# Fitting a minibinder to a HigA antidote protein

How can a helical binder cover exposed hydrocarbon while satisfying the charges and backbone groups scattered around it? That is the problem posed by this site on a bacterial addiction module antidote protein of the HigA family.

Target sequence: MNTKTIPEPHPGEILLEEYIKPAGVTPYRVAKDSGISQPTMNQIVNGKRPISTETALRLATYFSTSCELWVNLQKNYDLRIAERDLLPRIQAEVKPLQLGAA

Starting 74-residue binder: SIFASAFYQMDVARLLFEEGVGSAIKRVEDAAASGDEELERRAREQAKKDIKKEIRTFATRMGKLTNIMVKALQ

Co-folded model of the target and the binder:
Amino acid sequence: MNTKTIPEPHPGEILLEEYIKPAGVTPYRVAKDSGISQPTMNQIVNGKRPISTETALRLATYFSTSCELWVNLQKNYDLRIAERDLLPRIQAEVKPLQLGAA
Amino acid sequence: SIFASAFYQMDVARLLFEEGVGSAIKRVEDAAASGDEELERRAREQAKKDIKKEIRTFATRMGKLTNIMVKALQ
């Protein structure tokens, strides 16, 4: 990987580095106390699984944040990755609307 | 591109900043609702400190990201 590129941290990395670690807890304890399964939590913090709306509600409750924090982090990530990985193909398949096409 | 990645991280920084400030304000509102004047006074003092820290953290993150973008033009 090019060390000079800016990484796009997955929402799970933000959860781990900005909430779990600073609170002095483990992903295991967060999952246990928030009702998120251990496999789901592991996949989220490793960037393998999106934060679902239900998980966002559980994390918001556990960490006393808004639910919107987690939903918006995930939305921004999904859009960024889609623009990087999907958009070129979509642009080859879909033509912009042409106003006034005569 | 490096700009698209930087803009993504700026959005992350903004979301974290808004959440931190919002949480500090919420704690003041909760203290005010309690009716305890001393609790409210202490919450307002702590919120000022918390918000100042959030501002510094946000400014630091934004400064790093803008420097990366400036550097990419060289």
């Amino acid at each position: 990987m090019n060390t000079k590129t800016i990484p796009e941290p997955h929402p799970g990395e933000i959860l781990l580095e900005e909430y779990i670690k600073p609170a002095g807890v483990t992903p295991y304890r967060v999952a246990k106390d928030s009702g998120i399964s251990q496999p789901t939590m592991n996949q989220i913090v490793n960037g393998k699984r999106p934060i679902s709306t239900e998980t966002a509600l559980r994390l918001a409750t556990y960490f006393s944040t808004s639910c919107e924090l987690w939903v918006n982090l995930q939305k921004n990530y999904d859009l960024r990755i889609a623009e990087r990985d999907l958009l070129p193909r979509i642009q080859a398949e879909v033509k912009p609307l042409q106003l006034g096409a005569a | 591109s490096i700009f698209a990645s930087a803009f993504y991280q700026m959005d992350v920084a903004r979301l974290l900043f808004e959440e931190g400030v919002g949480s500090a304000i919420k704690r003041v509102e909760d203290a005010a609702a309690s009716g305890d004047e001393e609790l409210e006074r202490r919450a307002r003092e702590q919120a000022k400190k918390d918000i100042k820290k959030e501002i510094r953290t946000f400014a630091t993150r934004m400064g790093k990201l803008t420097n990366i973008m400036v550097k990419a033009l060289q």

All structures here are predictions, and the binding outcomes are computed from them rather than measured. Each variant is compared with the working design, the best so far, and its edits are kept only where stated. Edited residues always belong to the binder.

## The target's N-terminal loop

Binder Ser1 grazes target Arg80, while Ser5 and Gln9 both touch target Ile6. Ser5 also hydrogen-bonds to target Glu8 and Arg80, and Gln9 meets target Pro9 and bonds to the Pro7 backbone. What follows from Ser1 to Glu, Ser5 to Val and Gln9 to Trp?

Result: The combination is predicted to be neutral. Val5 trades serine's contacts for target Pro7, and Trp9 keeps the backbone bond. New packing may offset the lost hydrogen bonds.

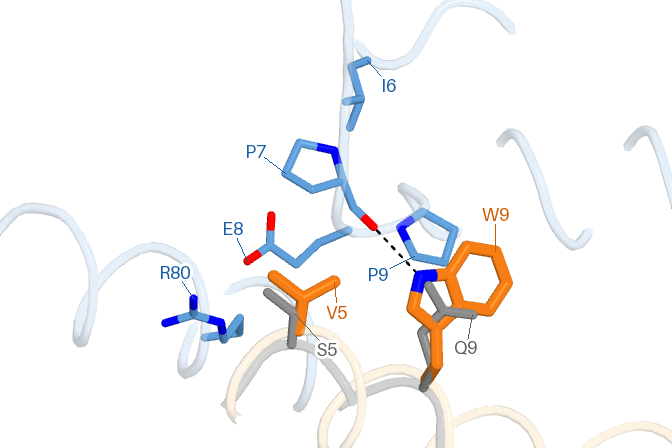
Gln9 to Trp and Ser5 to Val, with old side chains gray, new ones orange, and target Ile6, Pro7, Glu8, Pro9 and Arg80 blue. These views use one predicted model apiece and draw its polar contacts as dashes; some don't hold up in repeat predictions, and the text doesn't count them.

Binder Ile68, like Ser5 and Gln9, rests against target Ile6. How do Ser5 to Asp, Gln9 to Phe and Ile68 to Val fare together?

Result: The variant ranks about the same. All three still touch target Ile6. Asp5 forms a salt bridge with target Arg80 but sits near Glu8, so attraction and repulsion may cancel.

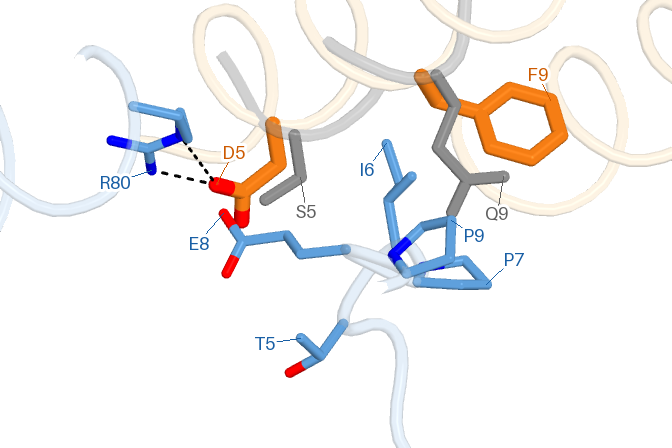
Ser5 to Asp and Gln9 to Phe beside target Ile6, Glu8 and Arg80.

Binder Ile2 also leans on target Ile6. Does Ile2 to Leu matter?

Result: The edit is predicted to be harmless. Leucine keeps that contact and adds target Thr5, apparently doing much the same job.

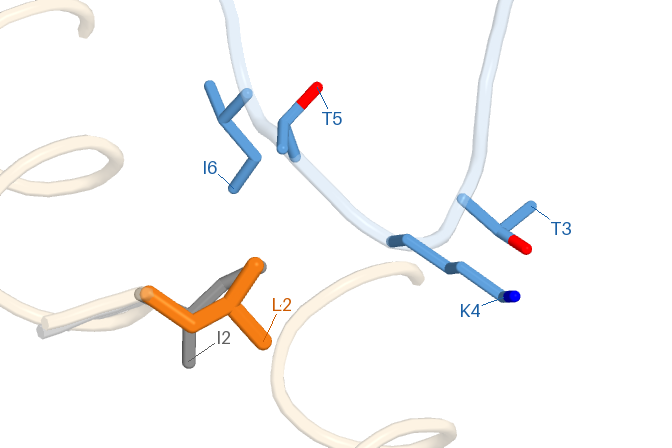
Ile2 to Leu beside target Thr5 and Ile6.

## Around target Ser66 and Glu18

Binder Glu19 lies against target Thr65 and Leu69 and hydrogen-bonds to the backbone and side chain of Ser66. What does Glu19 to Leu do?

Result: The modelled interaction gets far weaker. The binder cannot be placed reliably, leaving its new contacts unknown. Leucine's inability to form those hydrogen bonds is a likely cause.

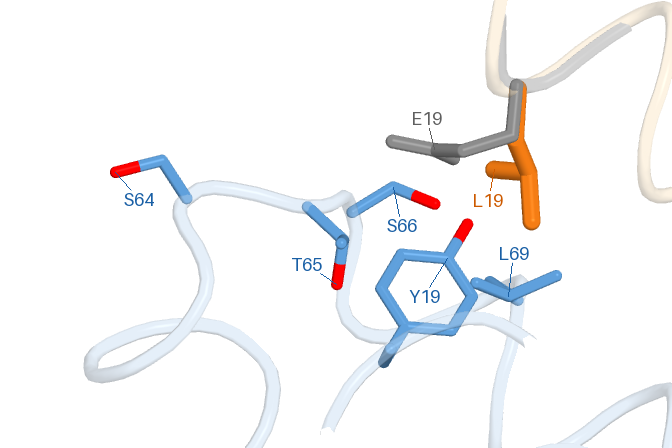
Glu19 to Leu, overlaid on the earlier design's pose, near target Thr65, Ser66 and Leu69.

Binder Gly20 has no consistent partner on the target. What happens with Gly20 to Arg?

Result: The predicted effect is positive, and Arg20 joins the working design. It forms a salt bridge with target Glu18 and hydrogen-bonds to that residue's backbone, while binder Leu16 gains contact with target Tyr19. Arginine's reach and complementary charge probably explain the gain.

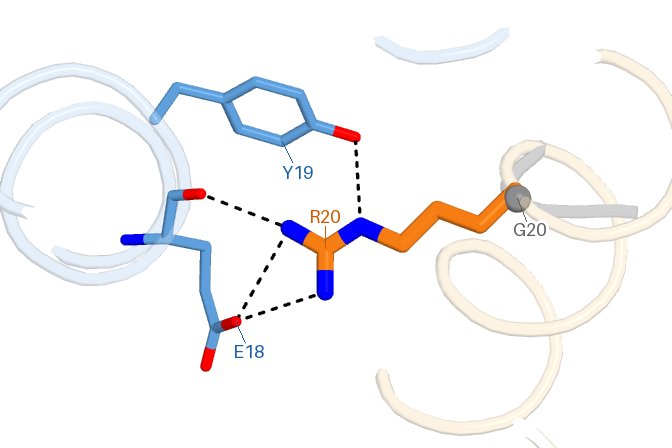
Gly20 to Arg beside target Glu18 and Tyr19.

Binder Glu19 meets target Ser66 with a charged carboxylate. How does Glu19 to Gln compare?

Result: It ranks worse. The amide keeps both hydrogen bonds, though it packs less against target Ser66. A charged acceptor plausibly makes those bonds more favorable.

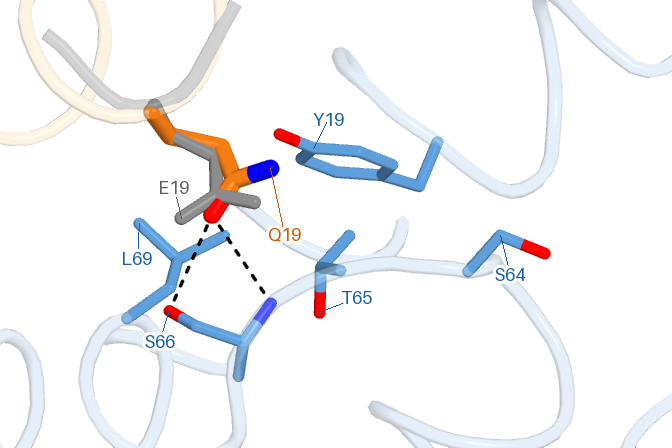
Glu19 to Gln near target Thr65, Ser66 and Leu69.

From the binder's second helix, Arg61 also forms a salt bridge with target Glu18. What comes of Arg61 to Lys?

Result: The modelled interaction is essentially unchanged, although lysine makes no consistent target contact. With binder Arg20 present, this second bridge may be dispensable.

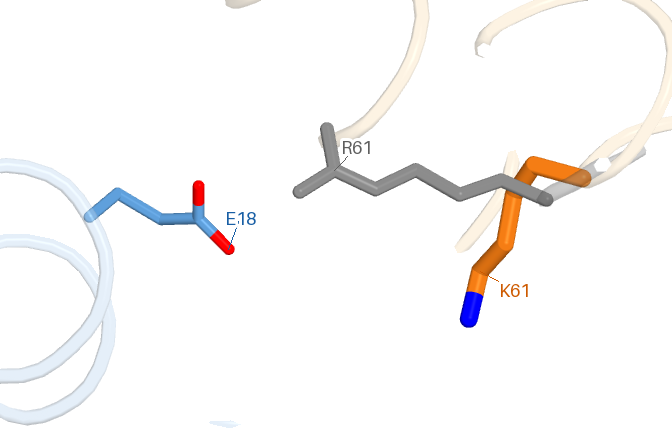
Arg61 to Lys with target Glu18.

## Along the binder's first helix

Binder Tyr8 nestles among target Glu8, Pro9, Asn76, Tyr77 and Arg80, hydrogen-bonding to the Pro9 backbone. Binder Gln9 contacts target Pro7 and Pro9, and binder Leu15 covers target Asn72 and Leu73. What do Tyr8 to Met, Gln9 to Arg and Leu15 to Tyr do together?

Result: They are predicted to be deleterious. Met8 retains only packing against target Pro9 and Arg80, Tyr15 exchanges target Leu73 for Asn76, and Arg9 adds a salt bridge to target Glu13. The losses seem to outweigh that bridge, but no single edit can be blamed.

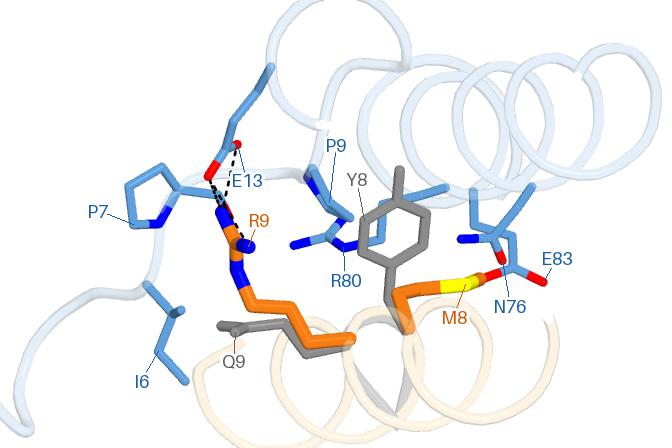
Tyr8 to Met and Gln9 to Arg near target Pro9, Glu13, Asn76 and Arg80.

Binder Tyr8 bonds to target Pro9 through its hydroxyl. What is the effect of Tyr8 to Phe alone?

Result: The modelled interaction gets weaker. The ring keeps all its packing partners but loses the hydrogen bond, which points to the hydroxyl as a contributor in its own right.

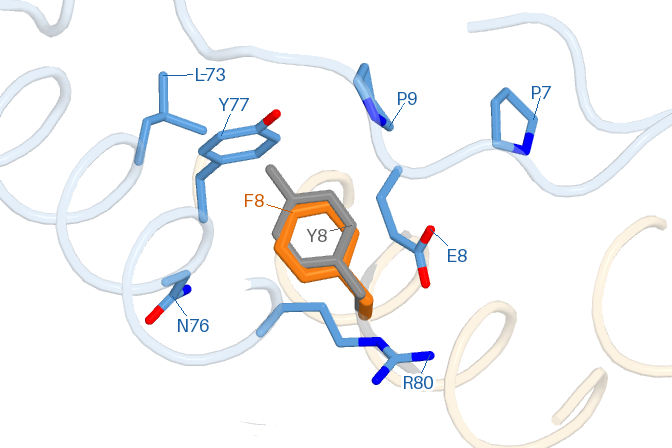
Tyr8 to Phe among target Glu8, Pro9, Asn76, Tyr77 and Arg80.

Binder Leu16 sits against target Ile14, Glu18 and Tyr19. How does Leu16 to Ile fare?

Result: The predicted effect is negligible. Isoleucine loses target Tyr19 but retains the others, suggesting that a similarly sized aliphatic group suffices.

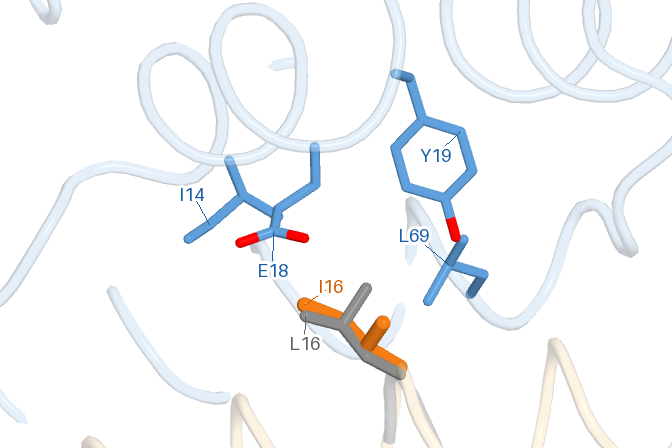
Leu16 to Ile beside target Ile14, Glu18 and Tyr19.

Binder Ser23 only brushes target Ser64. Does Ser23 to Asn change anything?

Result: The ranking holds about level. Asparagine skims target Ser64 and Thr65, probably too lightly to matter.

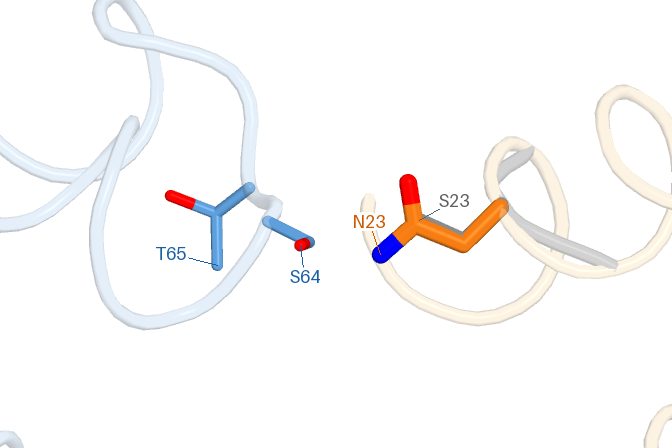
Ser23 to Asn near target Ser64 and Thr65.

Back at target Ile14, Glu18 and Tyr19, what follows from Leu16 to Phe?

Result: This edit is predicted to be harmful. The ring adds target Leu69, but target Glu18 loses its backbone bond to binder Arg20 and its bridge to binder Arg61. Both also vanish harmlessly with Arg61 to Lys, so an awkward fit of the larger ring may be the better explanation.

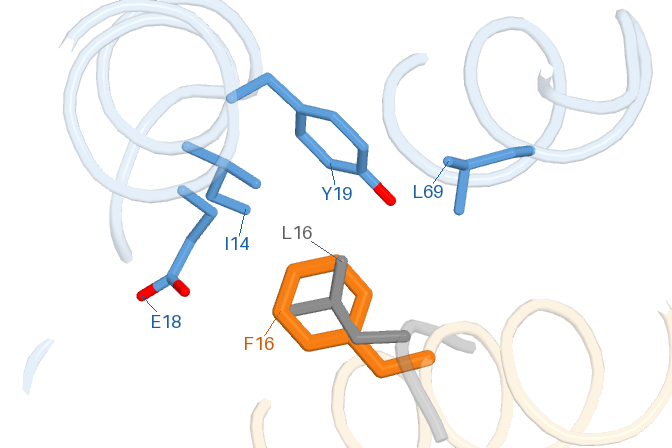
Leu16 to Phe among target Ile14, Glu18, Tyr19 and Leu69.

## Around the rim of the site

In the working design, Ser5 hydrogen-bonds to target Glu8. What does Ser5 to Lys bring?

Result: It is predicted to be neutral. Lysine lies against target Ile6 and Glu8 without forming a salt bridge, perhaps replacing the hydrogen bond with comparable packing.

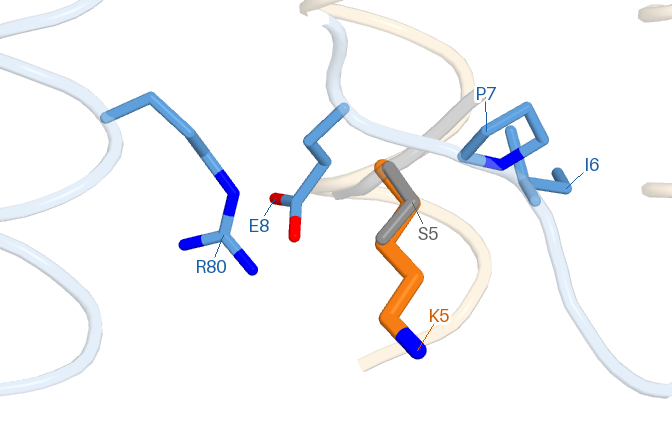
Ser5 to Lys beside target Ile6 and Glu8.

Binder Asp11 scarcely reaches target Asn76. How does Asp11 to Glu compare?

Result: The variant ranks much as before. The longer side chain now rests on target Asn76, but that contact seems to add little.

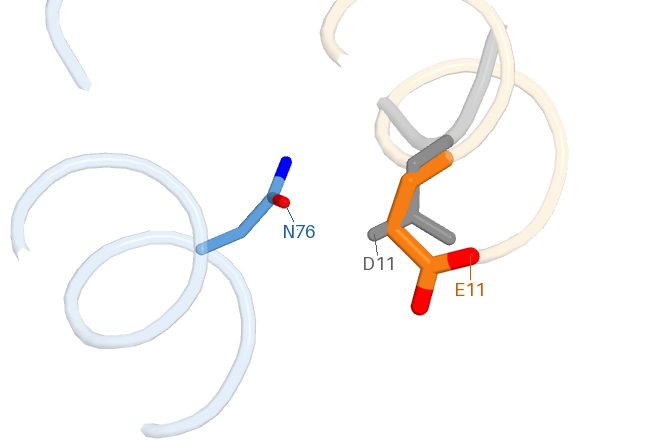
Asp11 to Glu with target Asn76.

At the binder's tip, Ser1 makes glancing contact with target Arg80. What happens with Ser1 to Trp?

Result: The modelled interaction stays about as strong. Tryptophan finds no lasting partner, so its large surface presumably goes unused.

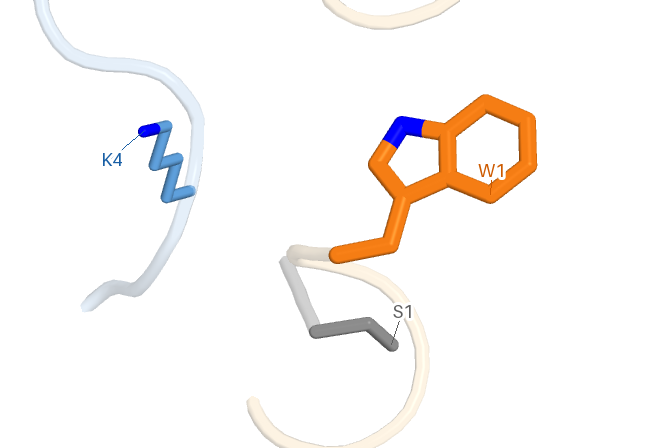
Ser1 to Trp with target Lys4.

Binder Glu19 still bonds to target Ser66 and touches Thr65 and Leu69 on the target. What does Glu19 to Asp do?

Result: The edit is predicted to be beneficial and is carried forward. Asp19 keeps both hydrogen bonds, and binder Ile2 gains a backbone-to-backbone bond with target Lys4. The shorter side chain may let the helix settle better while preserving the charge that leucine and glutamine lack.

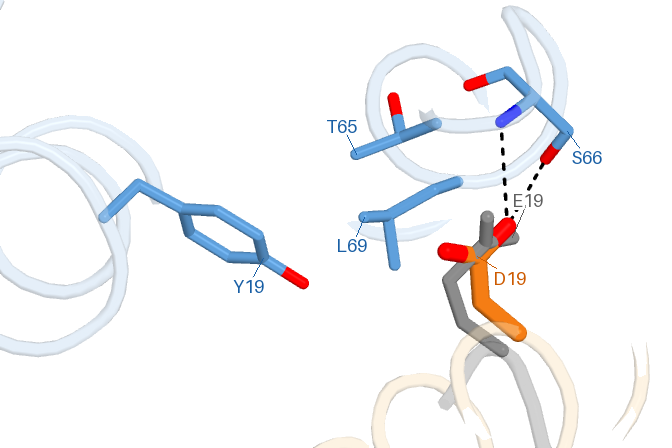
Glu19 to Asp near target Thr65, Ser66 and Leu69.

Binder Ala6 lies just within reach of target Ile6. Does Ala6 to Val matter?

Result: The ranking hardly moves. Valine also only grazes target Ile6, so it probably buries little extra surface.

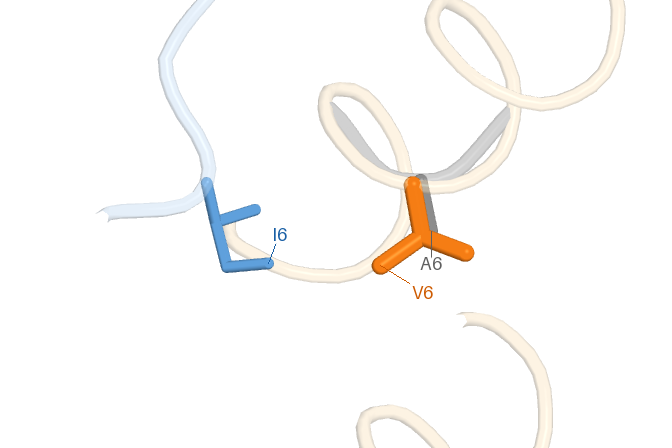
Ala6 to Val beside target Ile6.

Binder Gln9 now touches target Ile6 and bonds to the Pro7 backbone, while binder Ala13 has no regular target contact. What if Ala6 to Val comes with Gln9 to Val and Ala13 to Phe?

Result: Together they are predicted to be helpful, and all three are kept. Val9 touches target Ile6 without the backbone bond, Val6 remains marginal, and Phe13 finds no steady partner. Val6 alone is neutral, suggesting a role for the other edits, but the contacts do not explain the gain.

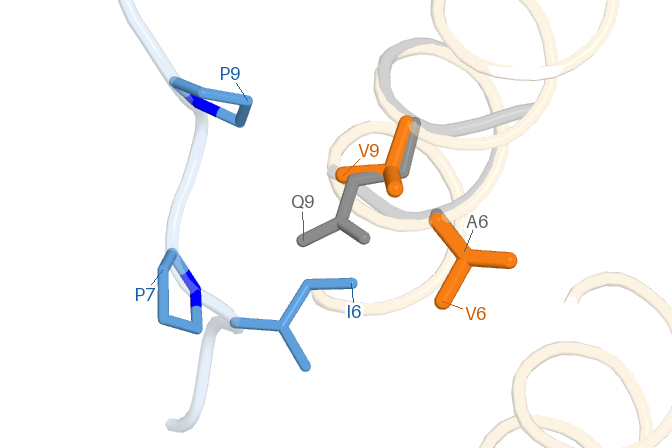
Gln9 to Val and Ala6 to Val near target Ile6, Pro7 and Pro9.

## The whole interface

The best design carries Ala6 to Val, Gln9 to Val, Ala13 to Phe, Glu19 to Asp and Gly20 to Arg. It ranks far better than the start, and its interface is predicted with confidence.

Final sequence: SIFASVFYVMDVFRLLFEDRVGSAIKRVEDAAASGDEELERRAREQAKKDIKKEIRTFATRMGKLTNIMVKALQ

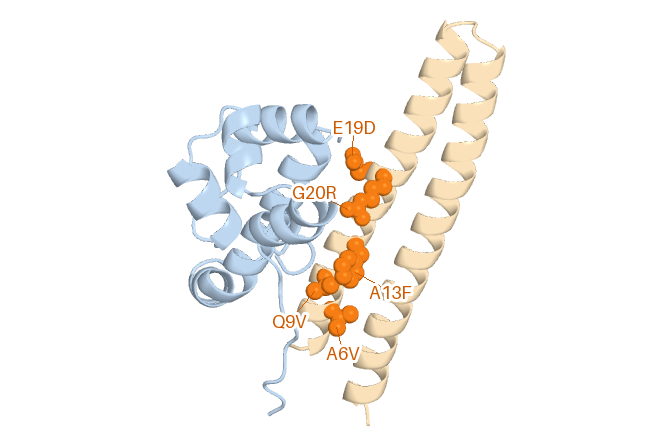
The final complex, with the target pale blue, the binder pale orange and side chains that differ from the start as orange spheres.

The predictions favor a binder helix with well-placed polar groups around an aliphatic center. Position 8 prefers tyrosine, whose hydroxyl reaches the backbone of target Pro9. Position 19 prefers a carboxylate facing target Ser66, with aspartate ahead of glutamate, and position 20 benefits from arginine opposite target Glu18. Between them, binder Val12, Leu15 and Leu16 cover target Ile14 and Leu73, although only position 16 is tested alone. Val6, Val9 and Phe13 are favored only as a set.

Binder positions 1, 2, 5, 11, 23, 61 and 68 tolerate the replacements tried. The predictions argue against removing the hydroxyl at position 8, putting a bulky ring at 16, or giving up the charge at 19, especially for a nonpolar side chain.